The target is an N-acetyltransferase from Flavobacteriaceae, possibly a single domain of it.

Target sequence: MKIILETKRLYLREFMLNDGFYFYHLNKDPEVLKYTGDIPFNSVEEATLFIKNYSDYKINGFGRWAVCLKNSNDFIGWCGLKKDLKTNEVDLGFRIFKNQWQNGYATEAALACVNYGFSELNLTKIIGRAYVVNKASINVLAKCNFNFKKNIIYHQQPAVLYIIENDTNKKNIS

Starting minibinder, 76 residues: MSRREEVRRIFKEQIEEEDEVIEELIETLKEEEIDELLELYEEYIRELKKAEPEDKEEVNLRFMEKLAEFLARVRR

The two are predicted to dock like this:
């Protein structure tokens, strides 16, 4: 188990093969998939294979991480950073199990990932995409102080792109 | 410029599309659907002109929500 960061209530760790069970159940609801664009899995075995082939940590030194409660070690979702190889942009993404919503866990994890990206990865900019119908995601981005950037069509659906910048890192790089 | 060409321009200039599927959809829309989309955009522009700077994001989200409803309807 490789822990990446901790918050008041959470720790974030790299995915493990046993997370396949959780990924299968997390991506099961067709109505949620319509709004999130996540990959539906046909079985726990398929989800486990996805995790086995997840190469972002090796390629980029970061990725999406399992979000776990400190007090129970329960896996409650994922959150983290993904580099788009075409644009070199780094995006924040997150997904929490429905039964864990309205506890502020997504915002807590997302803010920690943003801070990690700026302080440990020296990123100057992080983007966030949300489908316009996904008000919860838009609210998380707003609570993390992301600012609206532009309208997009993302995976065939209307979405909005938000951005957060670290002016300190920009000054140090320029 | 035809009304369909105007819709193509709006999507090319105002809304960044990552996979070009919307361009194909625009070519298949009926004329009344093209008219509806133009009216939606024109209402958005009118609301933006009236909006205070702090309200522009809400105006934009309202437009994009209506666009999502439109696209869901015409794809059925």
């Amino acid at each position: 188990m490789k822990i990446i960061l901790e918050t008041k209530r959470l720790y974030l760790r790299e995915f493990m093969l046993n997370d396949g069970f959780y990924f299968y159940h997390l991506n099961k609801d067709p109505e949620v998939l319509k709004y999130t664009g996540d990959i539906p899995f046909n079985s726990v075995e398929e989800a486990t294979l996805f995790i086995k082939n997840y190469s972002d940590y090796k390629i980029n030194g970061f990725g999406r991480w399992a979000v776990c409660l400190k007090n129970s070690n329960d896996f409650i979702g994922w959150c983290g950073l993904k580099k788009d190889l075409k644009t070199n942009e780094v995006d924040l993404g997150f997904r929490i199990f429905k039964n864990q919503w309205q506890n502020g866990y997504a915002t807590e994890a997302a803010l920690a990932c943003v801070n990690y990206g700026f302080s440990e990865l020296n990123l100057t900019k992080i983007i966030g995409r949300a489908y316009v119908v996904n008000k919860a995601s838009i609210n998380v981005l707003a609570k993390c102080n992301f600012n609206f950037k532009k309208n997009i069509i993302y995976h065939q659906q209307p979405a909005v792109l938000y951005i957060i910048e670290n002016d300190t890192n920009k000054k140090n790089i320029s | 410029m035809s009304r369909r060409e105007e819709v193509r321009r709006i999507f090319k200039e105002q809304i960044e599309e990552e996979d070009e599927v919307i361009e194909e959809l625009i070519e298949t829309l009926k004329e009344e659907e093209i008219d509806e989309l133009l009216e939606l955009y024109e209402e958005y522009i009118r609301e933006l002109k009236k909006a205070e700077p702090e309200d522009k994001e809400e105006v934009n989200l309202r437009f994009m929500e209506k666009l999502a409803e439109f696209l869901a309807r015409v794809r059925r």

All structures and all gains or losses in binding described here are computed predictions, with no measurement to confirm them.

The first design puts N60D and L71V into the starting binder, and the predicted verdict is strongly detrimental. In the parent sequence, Asn60 on helix 4 rests against target Phe148 and hydrogen-bonds to target Asn151, while Leu71 lies against target Pro158. The variant cannot be placed reliably on the target. Aspartate adds a charge and lacks the amide's hydrogen-bond donor, and valine has less reach than leucine, so either could be responsible. Neither is kept.

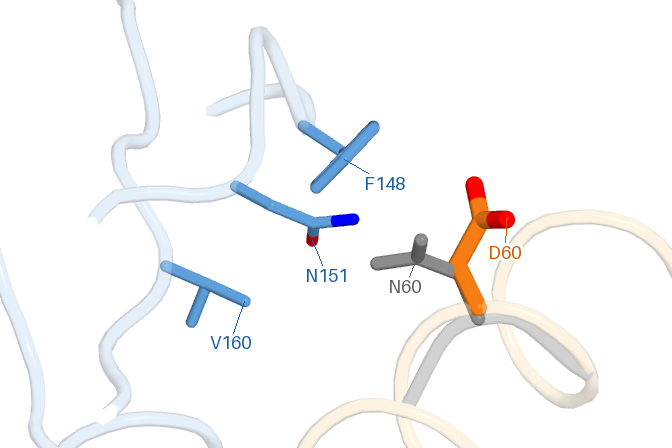
N60D laid onto the parent's pose near target Phe148, Asn151 and Val160, with the old side chain gray, the new one orange and target residues blue. In every panel, a dashed line is a polar contact in that particular model; the description keeps to bonds found in a majority of the models.

Applied to the parent sequence, A68N is predicted to disfavor binding strongly. Binder Ala68, on helix 4, sits against target Pro158, and with asparagine there no dependable model of the complex emerges. A methyl group probably suits the nonpolar proline ring better than a larger, polar amide does. Alanine stays.

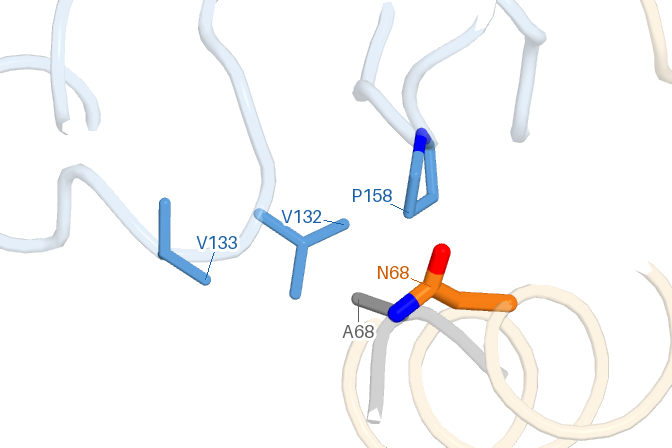
A68N beside target Val132, Val133 and Pro158.

For the design with I15L and V21L, the interface is predicted to bind better. Binder Ile15, on helix 1, touches target Asn151, Ile152 and Ile153. Leucine gives up Ile152 but forms a main-chain hydrogen bond with Ile153. On helix 2, Leu21 meets target Gln156 as valine did. Elsewhere, binder Phe11 reaches target Ile153, and target Asn151 gains a hydrogen bond from binder Tyr44 and packing from binder Asn60, while losing its backbone bond to binder Glu16. The benefit may come from this resettling, though neither mutation can be credited alone. Both enter the parent sequence.

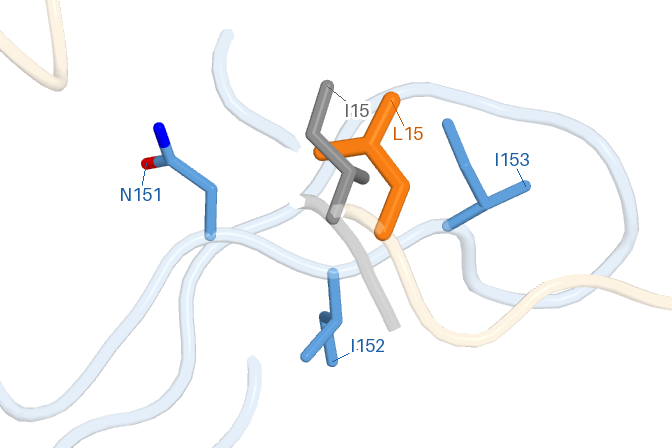
I15L alongside target Asn151, Ile152 and Ile153.

Upon A68Y, the complex is expected to form far less readily. The parent's Ala68 fits against target Pro158, whereas the tyrosine variant has no trustworthy bound arrangement. A likely reason is that an aromatic ring needs more room than this close approach of helix 4 allows. The mutation is dropped.

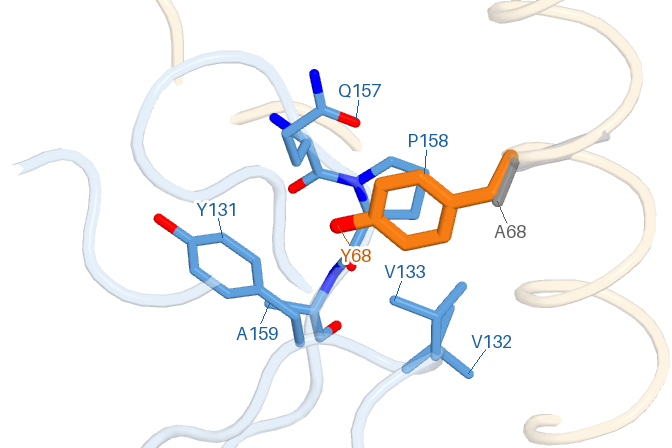
A68Y laid onto the parent's pose, among target Tyr131, Val132, Val133 and Pro158.

The predicted effect of L61I on affinity is beneficial. Binder Leu61, on helix 4, leans on target Val160, while isoleucine only grazes target Val132, Lys135, Val160 and Tyr162. Binder Asn60 gains a backbone hydrogen bond to target Asn151, and binder Tyr44 loses its bond to that residue. Binder Glu16 trades its salt bridge with target Lys150 for contact with target Ile152. Isoleucine's own light contacts do not explain the gain, which may reflect how its neighbors settle. L61I is carried forward.

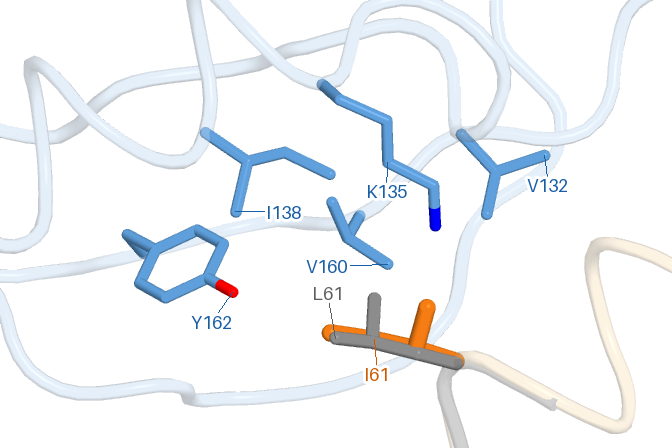
L61I with target Val132, Lys135, Val160 and Tyr162.

For F63Q with A68G, the computed verdict is strongly detrimental. On helix 4, Phe63 brushes target Asn151, and glutamine finds no lasting partner. Gly68 keeps only a trace of alanine's contact with target Pro158. Binder Glu57 comes off target Phe148, and binder Asn60 loses its packing and backbone bond with target Asn151. The Glu16 salt bridge and Tyr44 hydrogen bond of the binder return, and its Ile61 meets target Lys135, but these do not compensate. Glycine may loosen the helix, and losing phenylalanine may weaken the binder's core. Both are discarded.

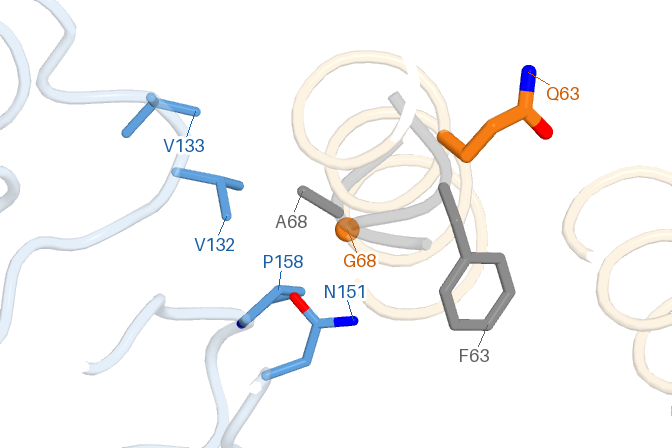
A68G and F63Q near target Val132, Val133, Asn151 and Pro158.

Applied to the parent sequence, L21V strongly disfavors binding in the prediction. Binder Leu21 lies against target Gln156, and the restored valine holds no consistent contact with the target. Shorter reach is a plausible cause, but valine does touch Gln156 in the starting binder, so any shortfall depends on the surrounding sequence. The parent is unchanged.

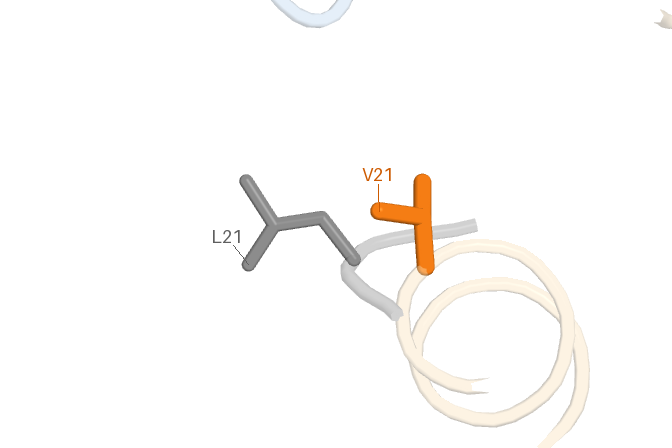
L21V with the old binder laid onto the new pose and no target residue near enough to draw.

With L21V and A68Y together, the modelled interface binds far worse. The parent uses Leu21 against target Gln156 and Ala68 against target Pro158, and the variant's placement is too uncertain to assign contacts. Each mutation has already fared badly alone, and there is no sign that shrinking one side chain makes room for enlarging the other. Neither is adopted.

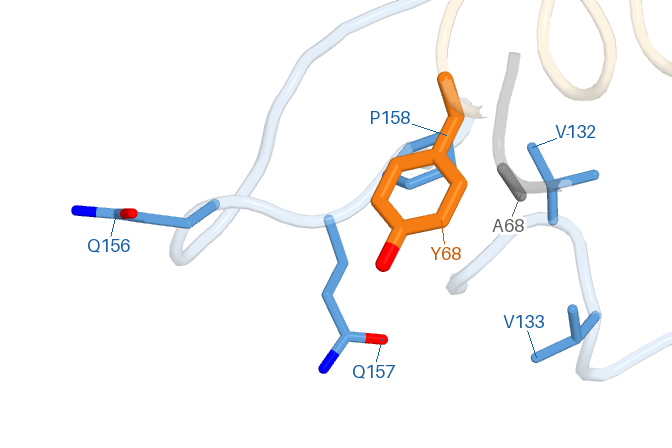
A68Y near target Val132, Val133, Gln156 and Pro158.

Upon R75E, the complex is predicted to form less readily. Binder Arg75, at the end of helix 4, donates a hydrogen bond to the backbone of target Gln156. Glutamate cannot donate that bond and makes no stable contact, which probably accounts for the decline. Binder Glu16 also shifts from target Ile152 back to its salt bridge with target Lys150. Arginine is retained.

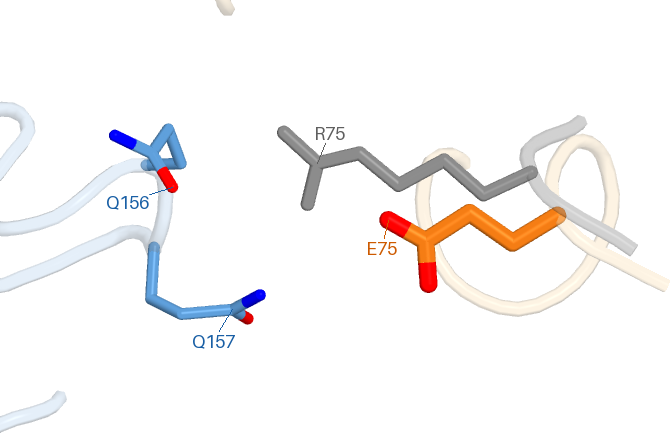
R75E beside target Gln156 and Gln157.

The design combining D19G and E65K receives a strongly detrimental predicted verdict. In the parent, Asp19 on helix 2 touches target Gln156, and Glu65 on helix 4 forms a salt bridge with target Lys135. No credible complex is found for the variant. Lysine at 65 would set like charges side by side, and glycine at 19 removes a contacting side chain, but their effects cannot be separated. Both are set aside.

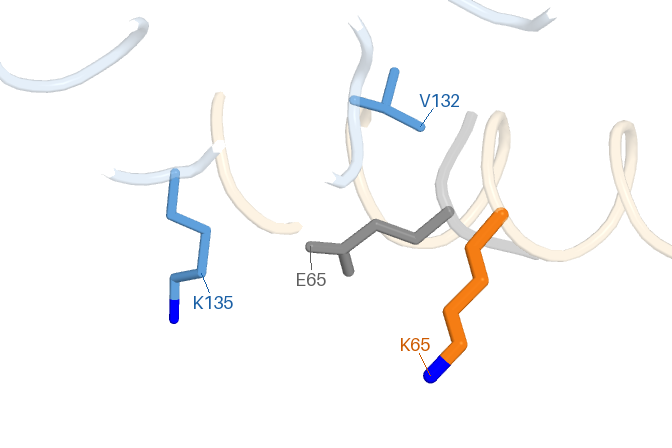
E65K with target Val132 and Lys135.

Introduced into the parent sequence, Y44F and L71E are expected to disfavor binding strongly. Binder Tyr44, on helix 3, only skims target Asn151, while Leu71 rests on target Pro158. The variant does not settle into a reliable pose. Putting a carboxylate against the proline ring seems costly, although removing the tyrosine hydroxyl may also matter. The parent stays as it is.

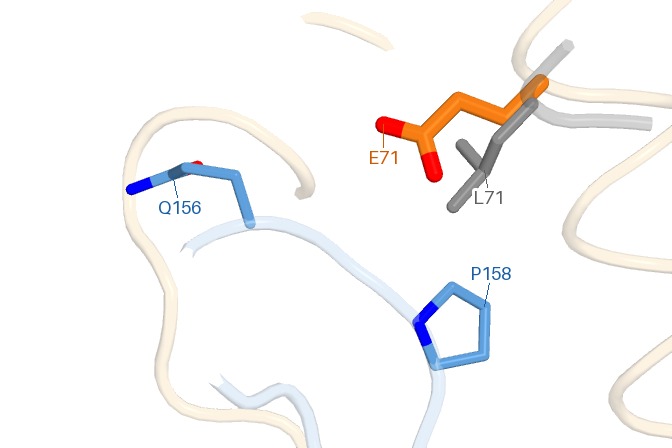
L71E next to target Gln156 and Pro158.

For the design with Q14E and L21V, the interface is computed to bind better. On helix 1, Gln14 lightly touches target Asn151, and glutamate brushes target Lys150 as well. Val21 this time keeps the contact with target Gln156. Binder Glu16 leaves target Ile152 and regains its salt bridge with Lys150, binder Leu15 again shows its main-chain bond to target Ile153, and binder Glu65 meets target Val132. Binder Asp19 comes away from Gln156.

Since L21V alone fares far worse on the same parent, Q14E makes the difference when valine is present. Extra negative charge near the target's lysine may help seat this end of the binder, though the direct contact is faint. Both mutations join the parent sequence.

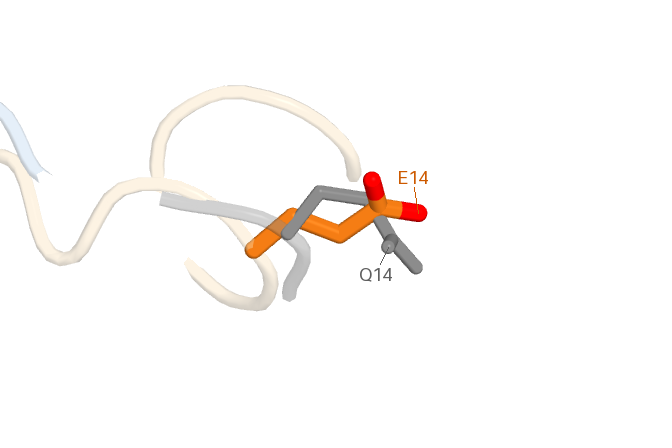
Q14E, with no target residue close enough to be drawn.

Upon E17Y and E65W, the modelled complex forms far less readily. The parent's loop residue Glu17 lies against target Ile153, and its Glu65 both touches target Val132 and pairs with target Lys135. The variant's contacts cannot be determined with confidence. Tryptophan cannot make the salt bridge, and either new ring might crowd the interface. Neither is carried forward.

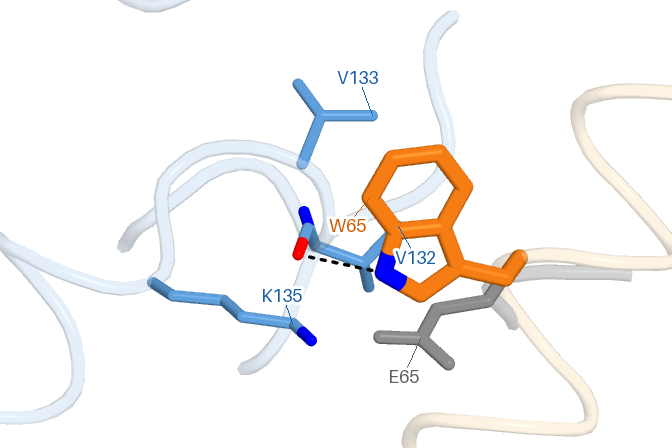
E65W near target Val132, Val133 and Lys135.

The expected effect of A68Q with R75K on affinity is detrimental. Binder Gln68 still contacts target Pro158, so a longer side chain can be accommodated here. Binder Lys75 only grazes target Gln156, without arginine's hydrogen bond to its backbone. The shorter lysine may lack the reach or geometry for that bond, though glutamine may carry its own cost. The parent keeps Ala68 and Arg75.

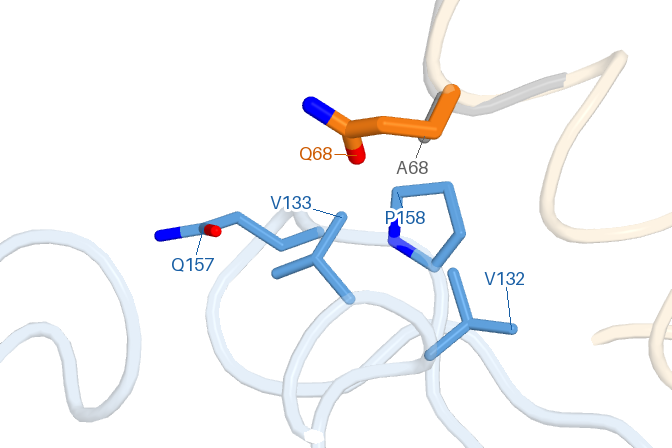
A68Q among target Val132, Val133, Gln157 and Pro158.

For A68P, the predicted verdict is strongly detrimental. Binder Ala68 sits against target Pro158 in the parent, and the variant yields no convincing bound structure. Proline lacks the backbone NH that a helix needs, so it probably distorts helix 4 just where it meets the target. It is not kept.

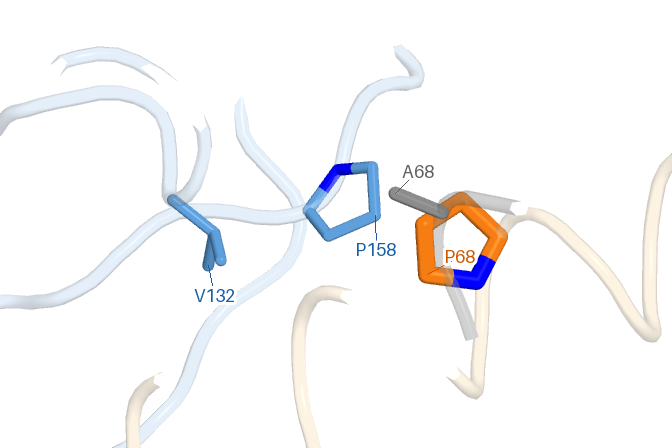
A68P beside target Val132 and Pro158.

The best design overall carries Q14E, I15L and L61I, with position 21 back at its original valine. It is predicted to bind far better than the starting minibinder, and its interface is modelled with confidence.

Final sequence: MSRREEVRRIFKEELEEEDEVIEELIETLKEEEIDELLELYEEYIRELKKAEPEDKEEVNIRFMEKLAEFLARVRR

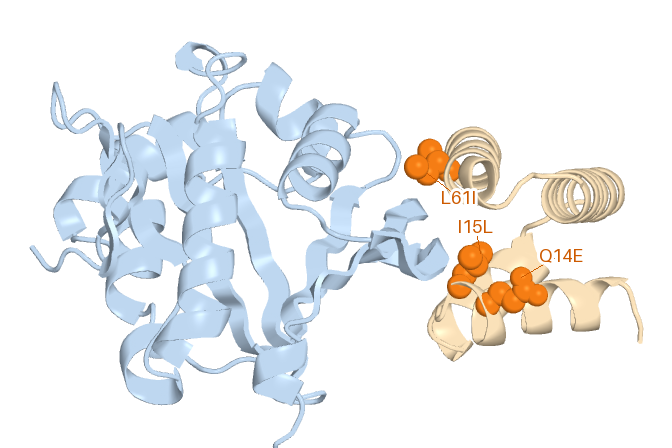
The whole final complex, with the target pale blue, the binder pale orange and the side chains that differ from the start as orange spheres.

The predictions favor a binder whose helix 4 presents a nonpolar face, made of Met64, Leu67, Ala68 and Leu71, to target Pro158. Polar contacts flank that patch: binder Glu57 bonds to target Tyr162, Asn60 to target Asn151, Glu65 to target Lys135, and Arg75 to the backbone of target Gln156. Isoleucine is preferred to leucine at binder position 61. Glu57, Met64 and Leu67 are never mutated, so their roles rest on modelled contacts alone.

Along target Lys150 to Ile153, the favored binder has Leu15 packing and pairing backbone to backbone, with glutamates at 14, 16 and 17, of which Glu16 makes the salt bridge. Either valine or leucine at 21 can reach target Gln156, depending on the rest of the sequence.

The predictions argue most clearly against replacing Ala68 with asparagine, tyrosine or proline, and against reversing the charge at 75. Designs that give up the amide at 60, the acid at 65 or the leucine at 71 also fare badly, though that evidence comes only from paired mutations.